# Side-chain swaps in a minibinder against YrbL

The target was the PhoP regulatory network protein YrbL from Pseudoxanthomonas, or possibly one domain of it.

Target sequence: MVPQTHPDNDAEDRQGLQIISRGANRLCARDPGDPSHCLKFELPSSERTRVGARQRMRRWLAVRFPRFGENETELRAYRKLRARLGPDTDVYLAACHDLVDTPHGRALRCDCILLDDGTPAPSLYHYLFTESRYSAEVLCAAVDVFEAWLIRHQIPLFDLNAGNFVVLPHGDQARLVCIDTKSILSGKEILPFSRWSPSLMRRKIERRAQRLRQRIRAALGEAQ

Starting minibinder, 81 residues: MSEFDKKYNFKELLEFMAEMAQNVIVYFQGSEVDDSEEFQELTDQMMELTDELRASGTNDPEELEEFKNRLKEIMERLEEL

The site had two main parts. One was a target helix and the loop after it, where Met57, Trp60, Leu61, Phe65 and Phe68 formed a hydrophobic surface edged with arginines. The other was a long target loop, from Lys182 to Trp196, with Asp159, Lys204 and Arg208 nearby. The binder met them with three helices.

All structures here were modelled, and every effect on binding came from a calculation on the interface, with no experiment behind it. Each mutant was made from the best design so far, the baseline, and compared with it.

## F4Y

F4Y left computed binding about where it was, and was not kept. In the binder's N-terminal loop, Phe4 rested against target Pro192. Tyrosine did the same, and its hydroxyl found no partner on the target.

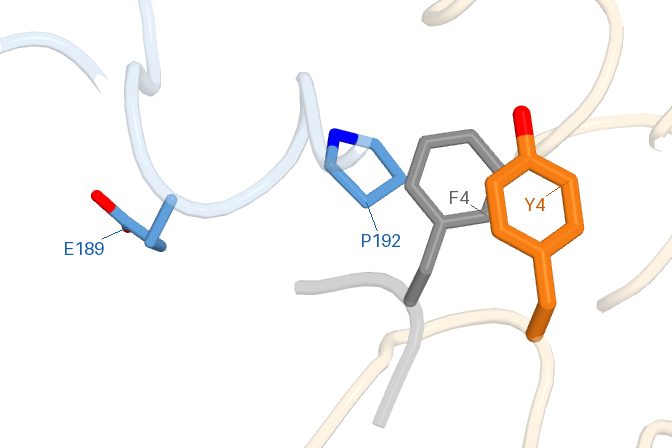
F4Y is shown with target Glu189 and Pro192, the old side chain in gray, the new one in orange and target residues in blue. These views use one predicted model apiece and draw its polar contacts as dashes; the discussion ignores those that don't recur across predictions.

## M75Q

M75Q came out ahead in the prediction and became the baseline. Met75, on the binder's third helix, had lain against target Leu191 and Pro192. Glutamine stayed against the proline and hydrogen-bonded to its backbone, probably a better use of a loop with exposed backbone groups. The neighbours shifted too: binder Tyr27 moved from target Ile190 and Leu191 to Phe193, which binder Glu76 released.

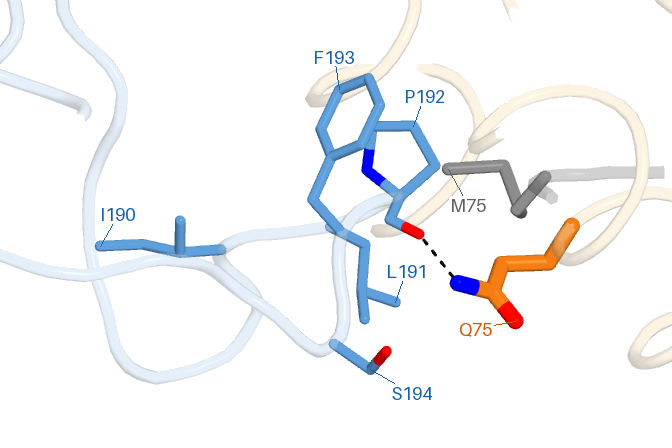
M75Q is shown beside the target loop from Ile190 to Ser194.

## N23K

With N23K, computed binding went down. Asn23, on the binder's first helix, had nestled against target Leu185 and Leu191, whereas lysine met Ile190 and Pro192 instead. The long, charged chain perhaps could not settle where the compact amide had.

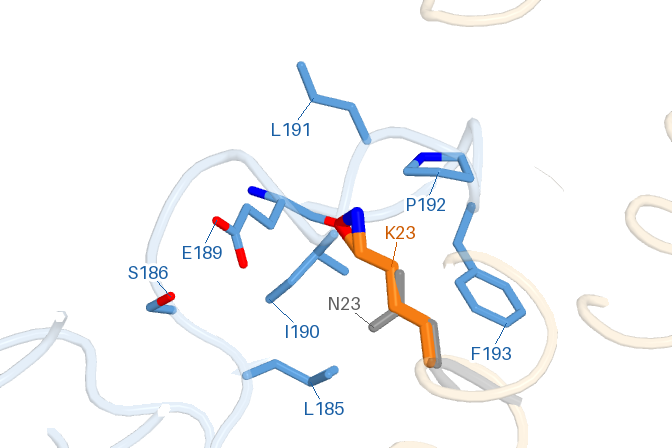
N23K is shown with target Leu185, Ser186 and Glu189 through Phe193.

## Y27D and Q40N

The mutant carrying Y27D and Q40N ranked worse. On the binder's first helix, Tyr27 had leaned on target Phe193, Trp196 and Lys204. Aspartate still touched Phe193, hydrogen-bonded to Ser194 and formed a salt bridge with Lys204, but lost Trp196. On the second helix, Asn40 traded contact with target Ala53 for a hydrogen bond to Arg56. The new polar bonds may not have repaid the lost ring, though neither swap was tested alone.

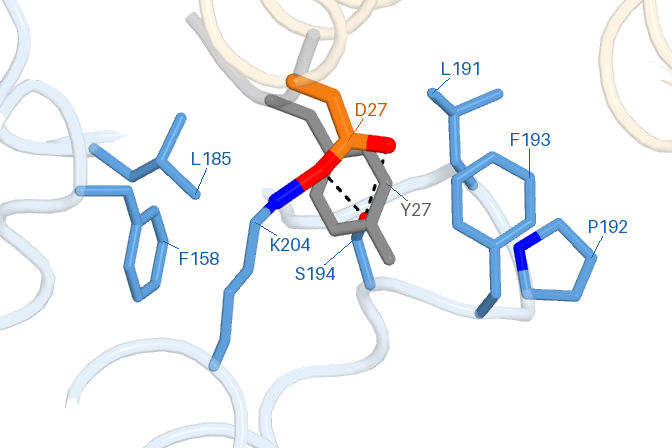
Y27D is shown among target residues including Phe193, Ser194 and Lys204.

## N23H and Y27Q

N23H with Y27Q came out behind in the prediction. Binder His23 preserved the contacts with target Leu185 and Leu191 and added Phe193. Binder Gln27 retained target Trp196 and a backbone hydrogen bond to Lys204, but no longer lay against Phe193 or Lys204. Both mutants lacking the tyrosine had thus fallen back, suggesting that its broad ring suited this patch, although each carried a second swap.

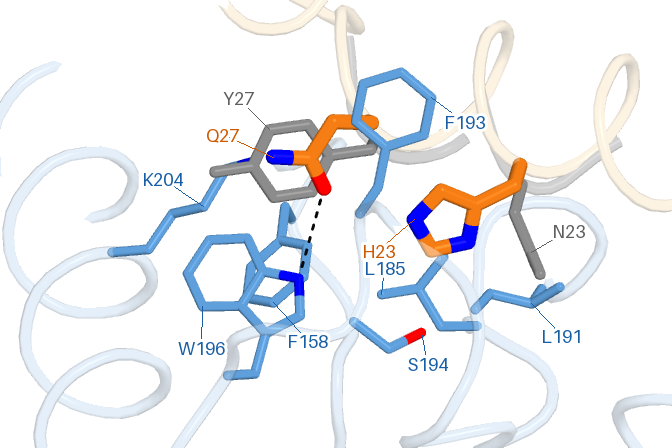
N23H and Y27Q are shown with target residues including Leu185, Leu191, Phe193, Trp196 and Lys204.

## D34E

D34E was predicted to be helpful and was carried forward. In the loop after the binder's first helix, Asp34 had formed a salt bridge with target Arg54 and a hydrogen bond to its backbone. Glutamate kept only the bridge. Its extra methylene may have let the charges meet more comfortably, but the contacts alone did not explain the gain.

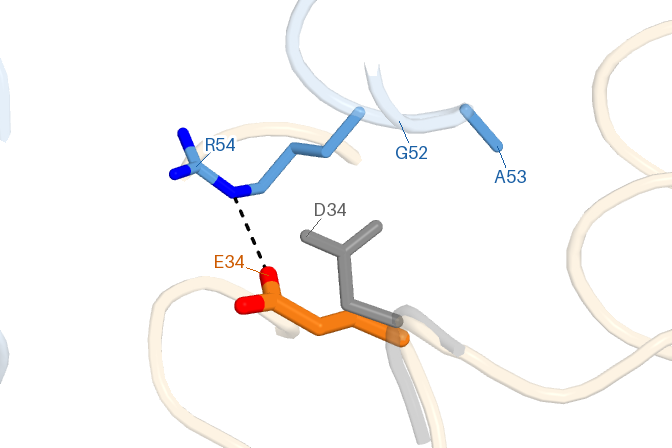
D34E is shown beside target Gly52, Ala53 and Arg54.

## Q29E

Q29E ranked worse than the new baseline. In the same binder loop, Gln29 sat against target Arg54 and Asp159, hydrogen-bonding to Asp159 and Ser183. Glutamate held on to Ser183 but lost the bond to Asp159. Replacing a hydrogen-bond donor with a negative charge beside that carboxylate, with no new salt bridge in return, was the likely cost.

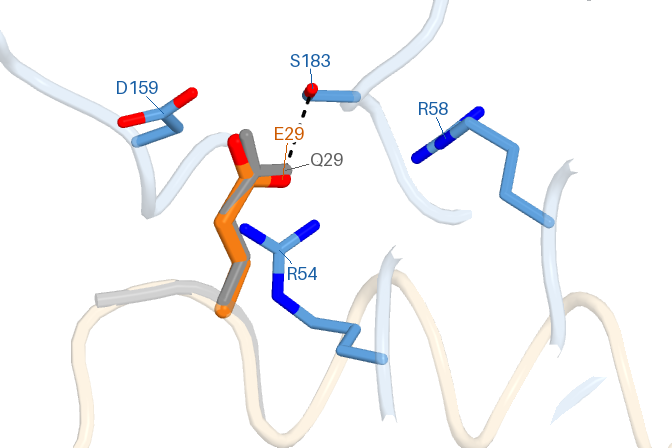
Q29E is shown with target Arg54, Arg58, Asp159 and Ser183.

## M47F and R54E

Computed binding went down sharply with M47F and R54E, both on the binder's second helix. Phe47 touched target Met57 and Trp60, as methionine had, but binder Asp51 lost its hydrogen bond to that tryptophan. The binder's own Arg54 had bonded to the backbone of target Arg64, and glutamate formed a salt bridge with that residue instead. Binder Phe39 also came away from target Arg54. A rigid ring may have disturbed the seating of the helix, but the two swaps could not be separated.

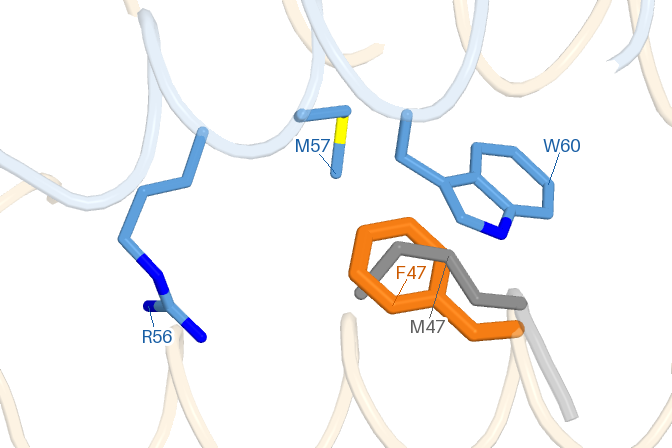
M47F is shown against target Arg56, Met57 and Trp60.

## Q22F and R54M

Together, Q22F and R54M ranked better, and both entered the baseline. On the binder's first helix, Gln22 had touched only target Phe68, while phenylalanine also reached Leu61, Thr73 and Ser186. Binder Met54 gave up arginine's hydrogen bond but lay along target Arg64 and Phe65, and binder Ile25 picked up target Leu61. Both swaps put nonpolar side chains against the hydrophobic surface, and R54M also removed a positive charge near a target arginine, so either could have contributed.

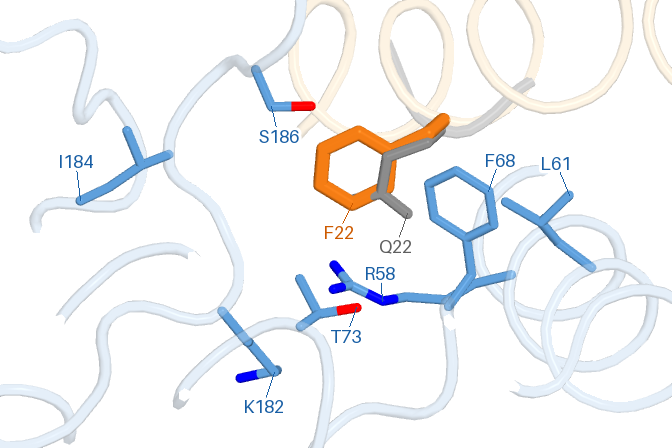
Q22F is shown among target residues including Leu61, Phe68, Thr73 and Ser186.

## F22A and E34K

F22A with E34K came out far behind in the prediction. Binder Ala22 reached only target Phe68, giving up the ring's other contacts. Binder Lys34 hardly met target Arg54, as expected for like charges, and the salt bridge was gone. Both losses plausibly mattered, in unknown proportion.

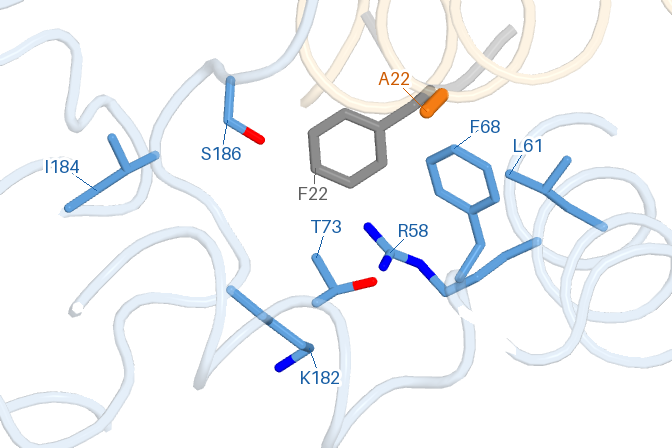
F22A is shown with target neighbours including Leu61, Phe68, Thr73 and Ser186.

## E15Y

E15Y was predicted to be harmless, though no improvement, so the baseline stood. On the binder's first helix, Glu15 had formed a salt bridge with target Arg67. Tyrosine instead lay against target Phe65 and Arg67, while binder Glu19 lost its own bridge to that arginine and its contact with target Phe68. The added packing may have offset those losses.

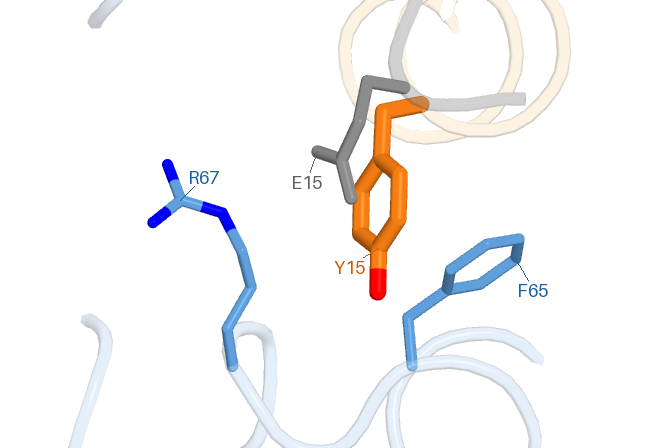
E15Y is shown beside target Phe65 and Arg67.

## E79S

The E79S mutant ranked about level with the baseline and was set aside. Glu79, near the end of the binder's third helix, had touched target Phe193 and hydrogen-bonded to the side chain and backbone of Ser194. Serine merely grazed Phe193. Those bonds may have been worth little, or a salt bridge that appeared between binder Asp44 and target Arg56 may have compensated.

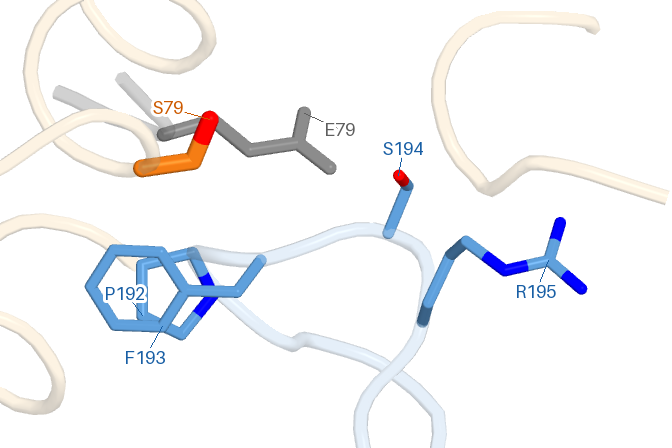
E79S is shown with target Pro192, Phe193, Ser194 and Arg195.

## E15D and V26M

The pair E15D and V26M was predicted to be harmful. The shorter binder Asp15 scarcely reached target Arg67. Further along the first helix, Val26 had fitted against target Ser183, Ile184 and Leu185. Methionine lost Ile184, while binder Ala21 and Phe22 lost target Met57 and Ser186, respectively. Since E15Y had shed the salt bridge without penalty, a poor fit of the longer methionine seemed the likelier cause, though it was not isolated.

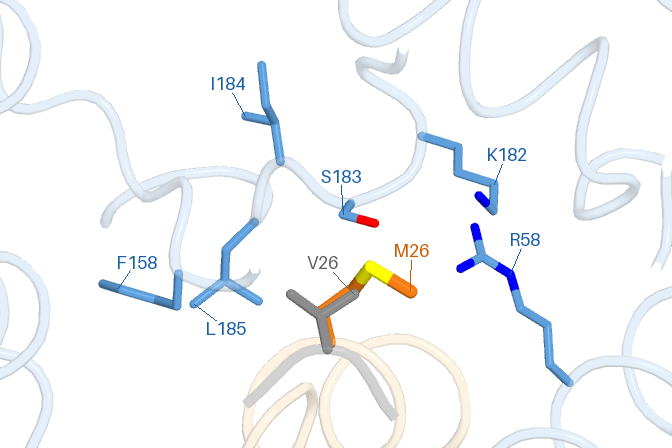
V26M is shown with target residues including Ser183, Ile184 and Leu185.

## E15Q

Computed binding was essentially unchanged by E15Q, which was not adopted. Binder Gln15 only brushed target Arg67, and nothing replaced the salt bridge. This was cleaner evidence that the bridge contributed little, perhaps because binder Glu19 paired with the same arginine.

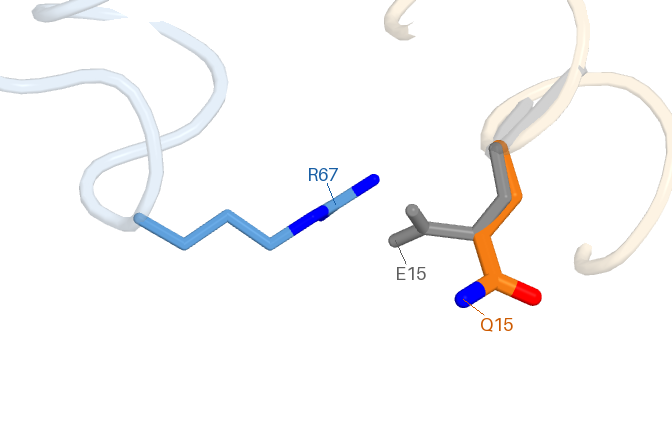
E15Q is shown next to target Arg67.

## E3H and Q29T

E3H with Q29T came out about even in the prediction, leaving the baseline in place. Near the binder's N-terminus, His3 largely let go of target Glu189. Binder Thr29 lost the hydrogen bond to target Asp159, but still sat against it and Arg54, with its backbone bonded to Arg208. The lost bond therefore looked dispensable, although new salt bridges from binder Asp44 and Glu79 to target Arg56 and Arg195 could have masked a cost.

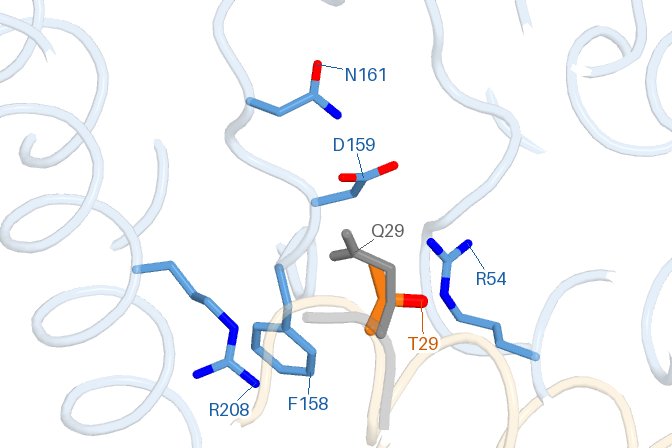
Q29T is shown among target residues including Arg54, Asp159 and Arg208.

## Q29E on the baseline with Q22F and R54M

This time Q29E ranked about the same as the baseline, and it was not kept. Binder Glu29 again sat close to the like charge of target Asp159 and bonded to Ser183, but now it also formed a salt bridge with target Arg54. That attraction, missing in the earlier mutant, may have balanced the repulsion.

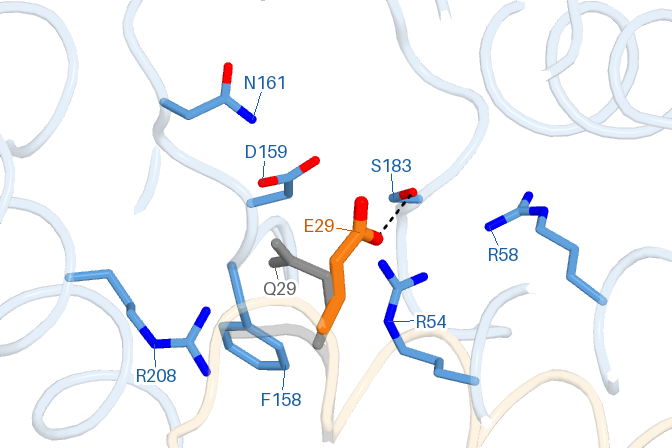
Q29E is shown with target residues including Arg54, Asp159, Ser183 and Arg208.

## E79G

E79G made no appreciable difference to computed binding, and the baseline stayed. Binder Gly79 lost the contacts with target Phe193 and Ser194 but made a main-chain hydrogen bond with Pro192, while binder Gln75 gained one to the backbone of target Leu191. As with serine, the interface seemed able to manage without the glutamate.

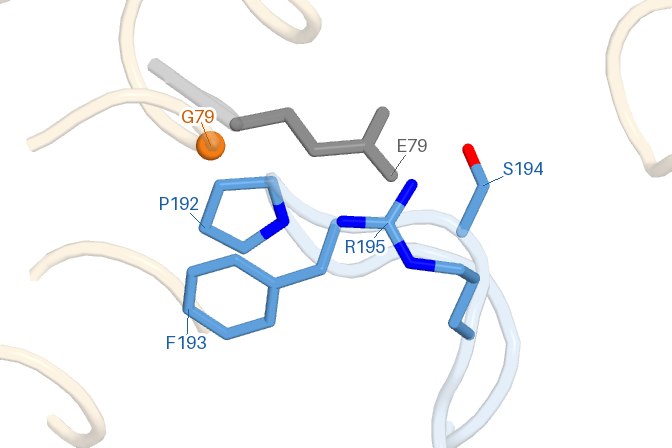
E79G is shown beside the target loop from Pro192 to Arg195.

## The design with Q22F, D34E, R54M and M75Q

The best design combined M75Q, D34E and the pair Q22F and R54M. It ranked far better than the start, and its interface was predicted with confidence.

Final sequence: MSEFDKKYNFKELLEFMAEMAFNVIVYFQGSEVEDSEEFQELTDQMMELTDELMASGTNDPEELEEFKNRLKEIQERLEEL

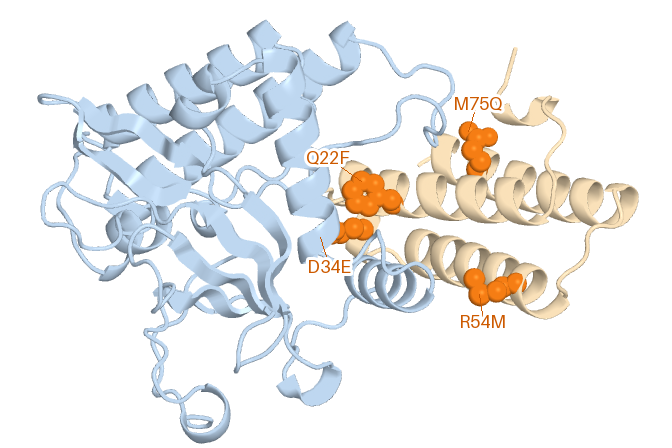
The whole final complex is shown with the target in pale blue, the binder in pale orange and the side chains changed from the start as orange spheres.

## What YrbL wanted from a binder

The predictions favored nonpolar cover for the target surface from Met57 to Phe68. Binder Phe22 and Met54, which improved the ranking as a pair, supplied it alongside Met47 and the untested Ala18, Ala21 and Ile25. Facing the long target loop, the preferred binder had a compact Asn23 and a Gln75 able to hydrogen-bond to backbone. A short, branched Val26 and an aromatic Tyr27 also seemed favored, on the evidence of double mutants only. Opposite target Arg54, glutamate did better than aspartate at binder position 34.

The predictions argued against lysine at binder position 23, and against an acid at 29 unless a positive partner offset target Asp159. The largest predicted losses came from shrinking binder residue 22 while reversing the charge at 34, and from combining Phe47 with Glu54. Binder positions 3, 4, 15 and 79 tolerated change, even where a salt bridge or hydrogen bond had made them look important in the model.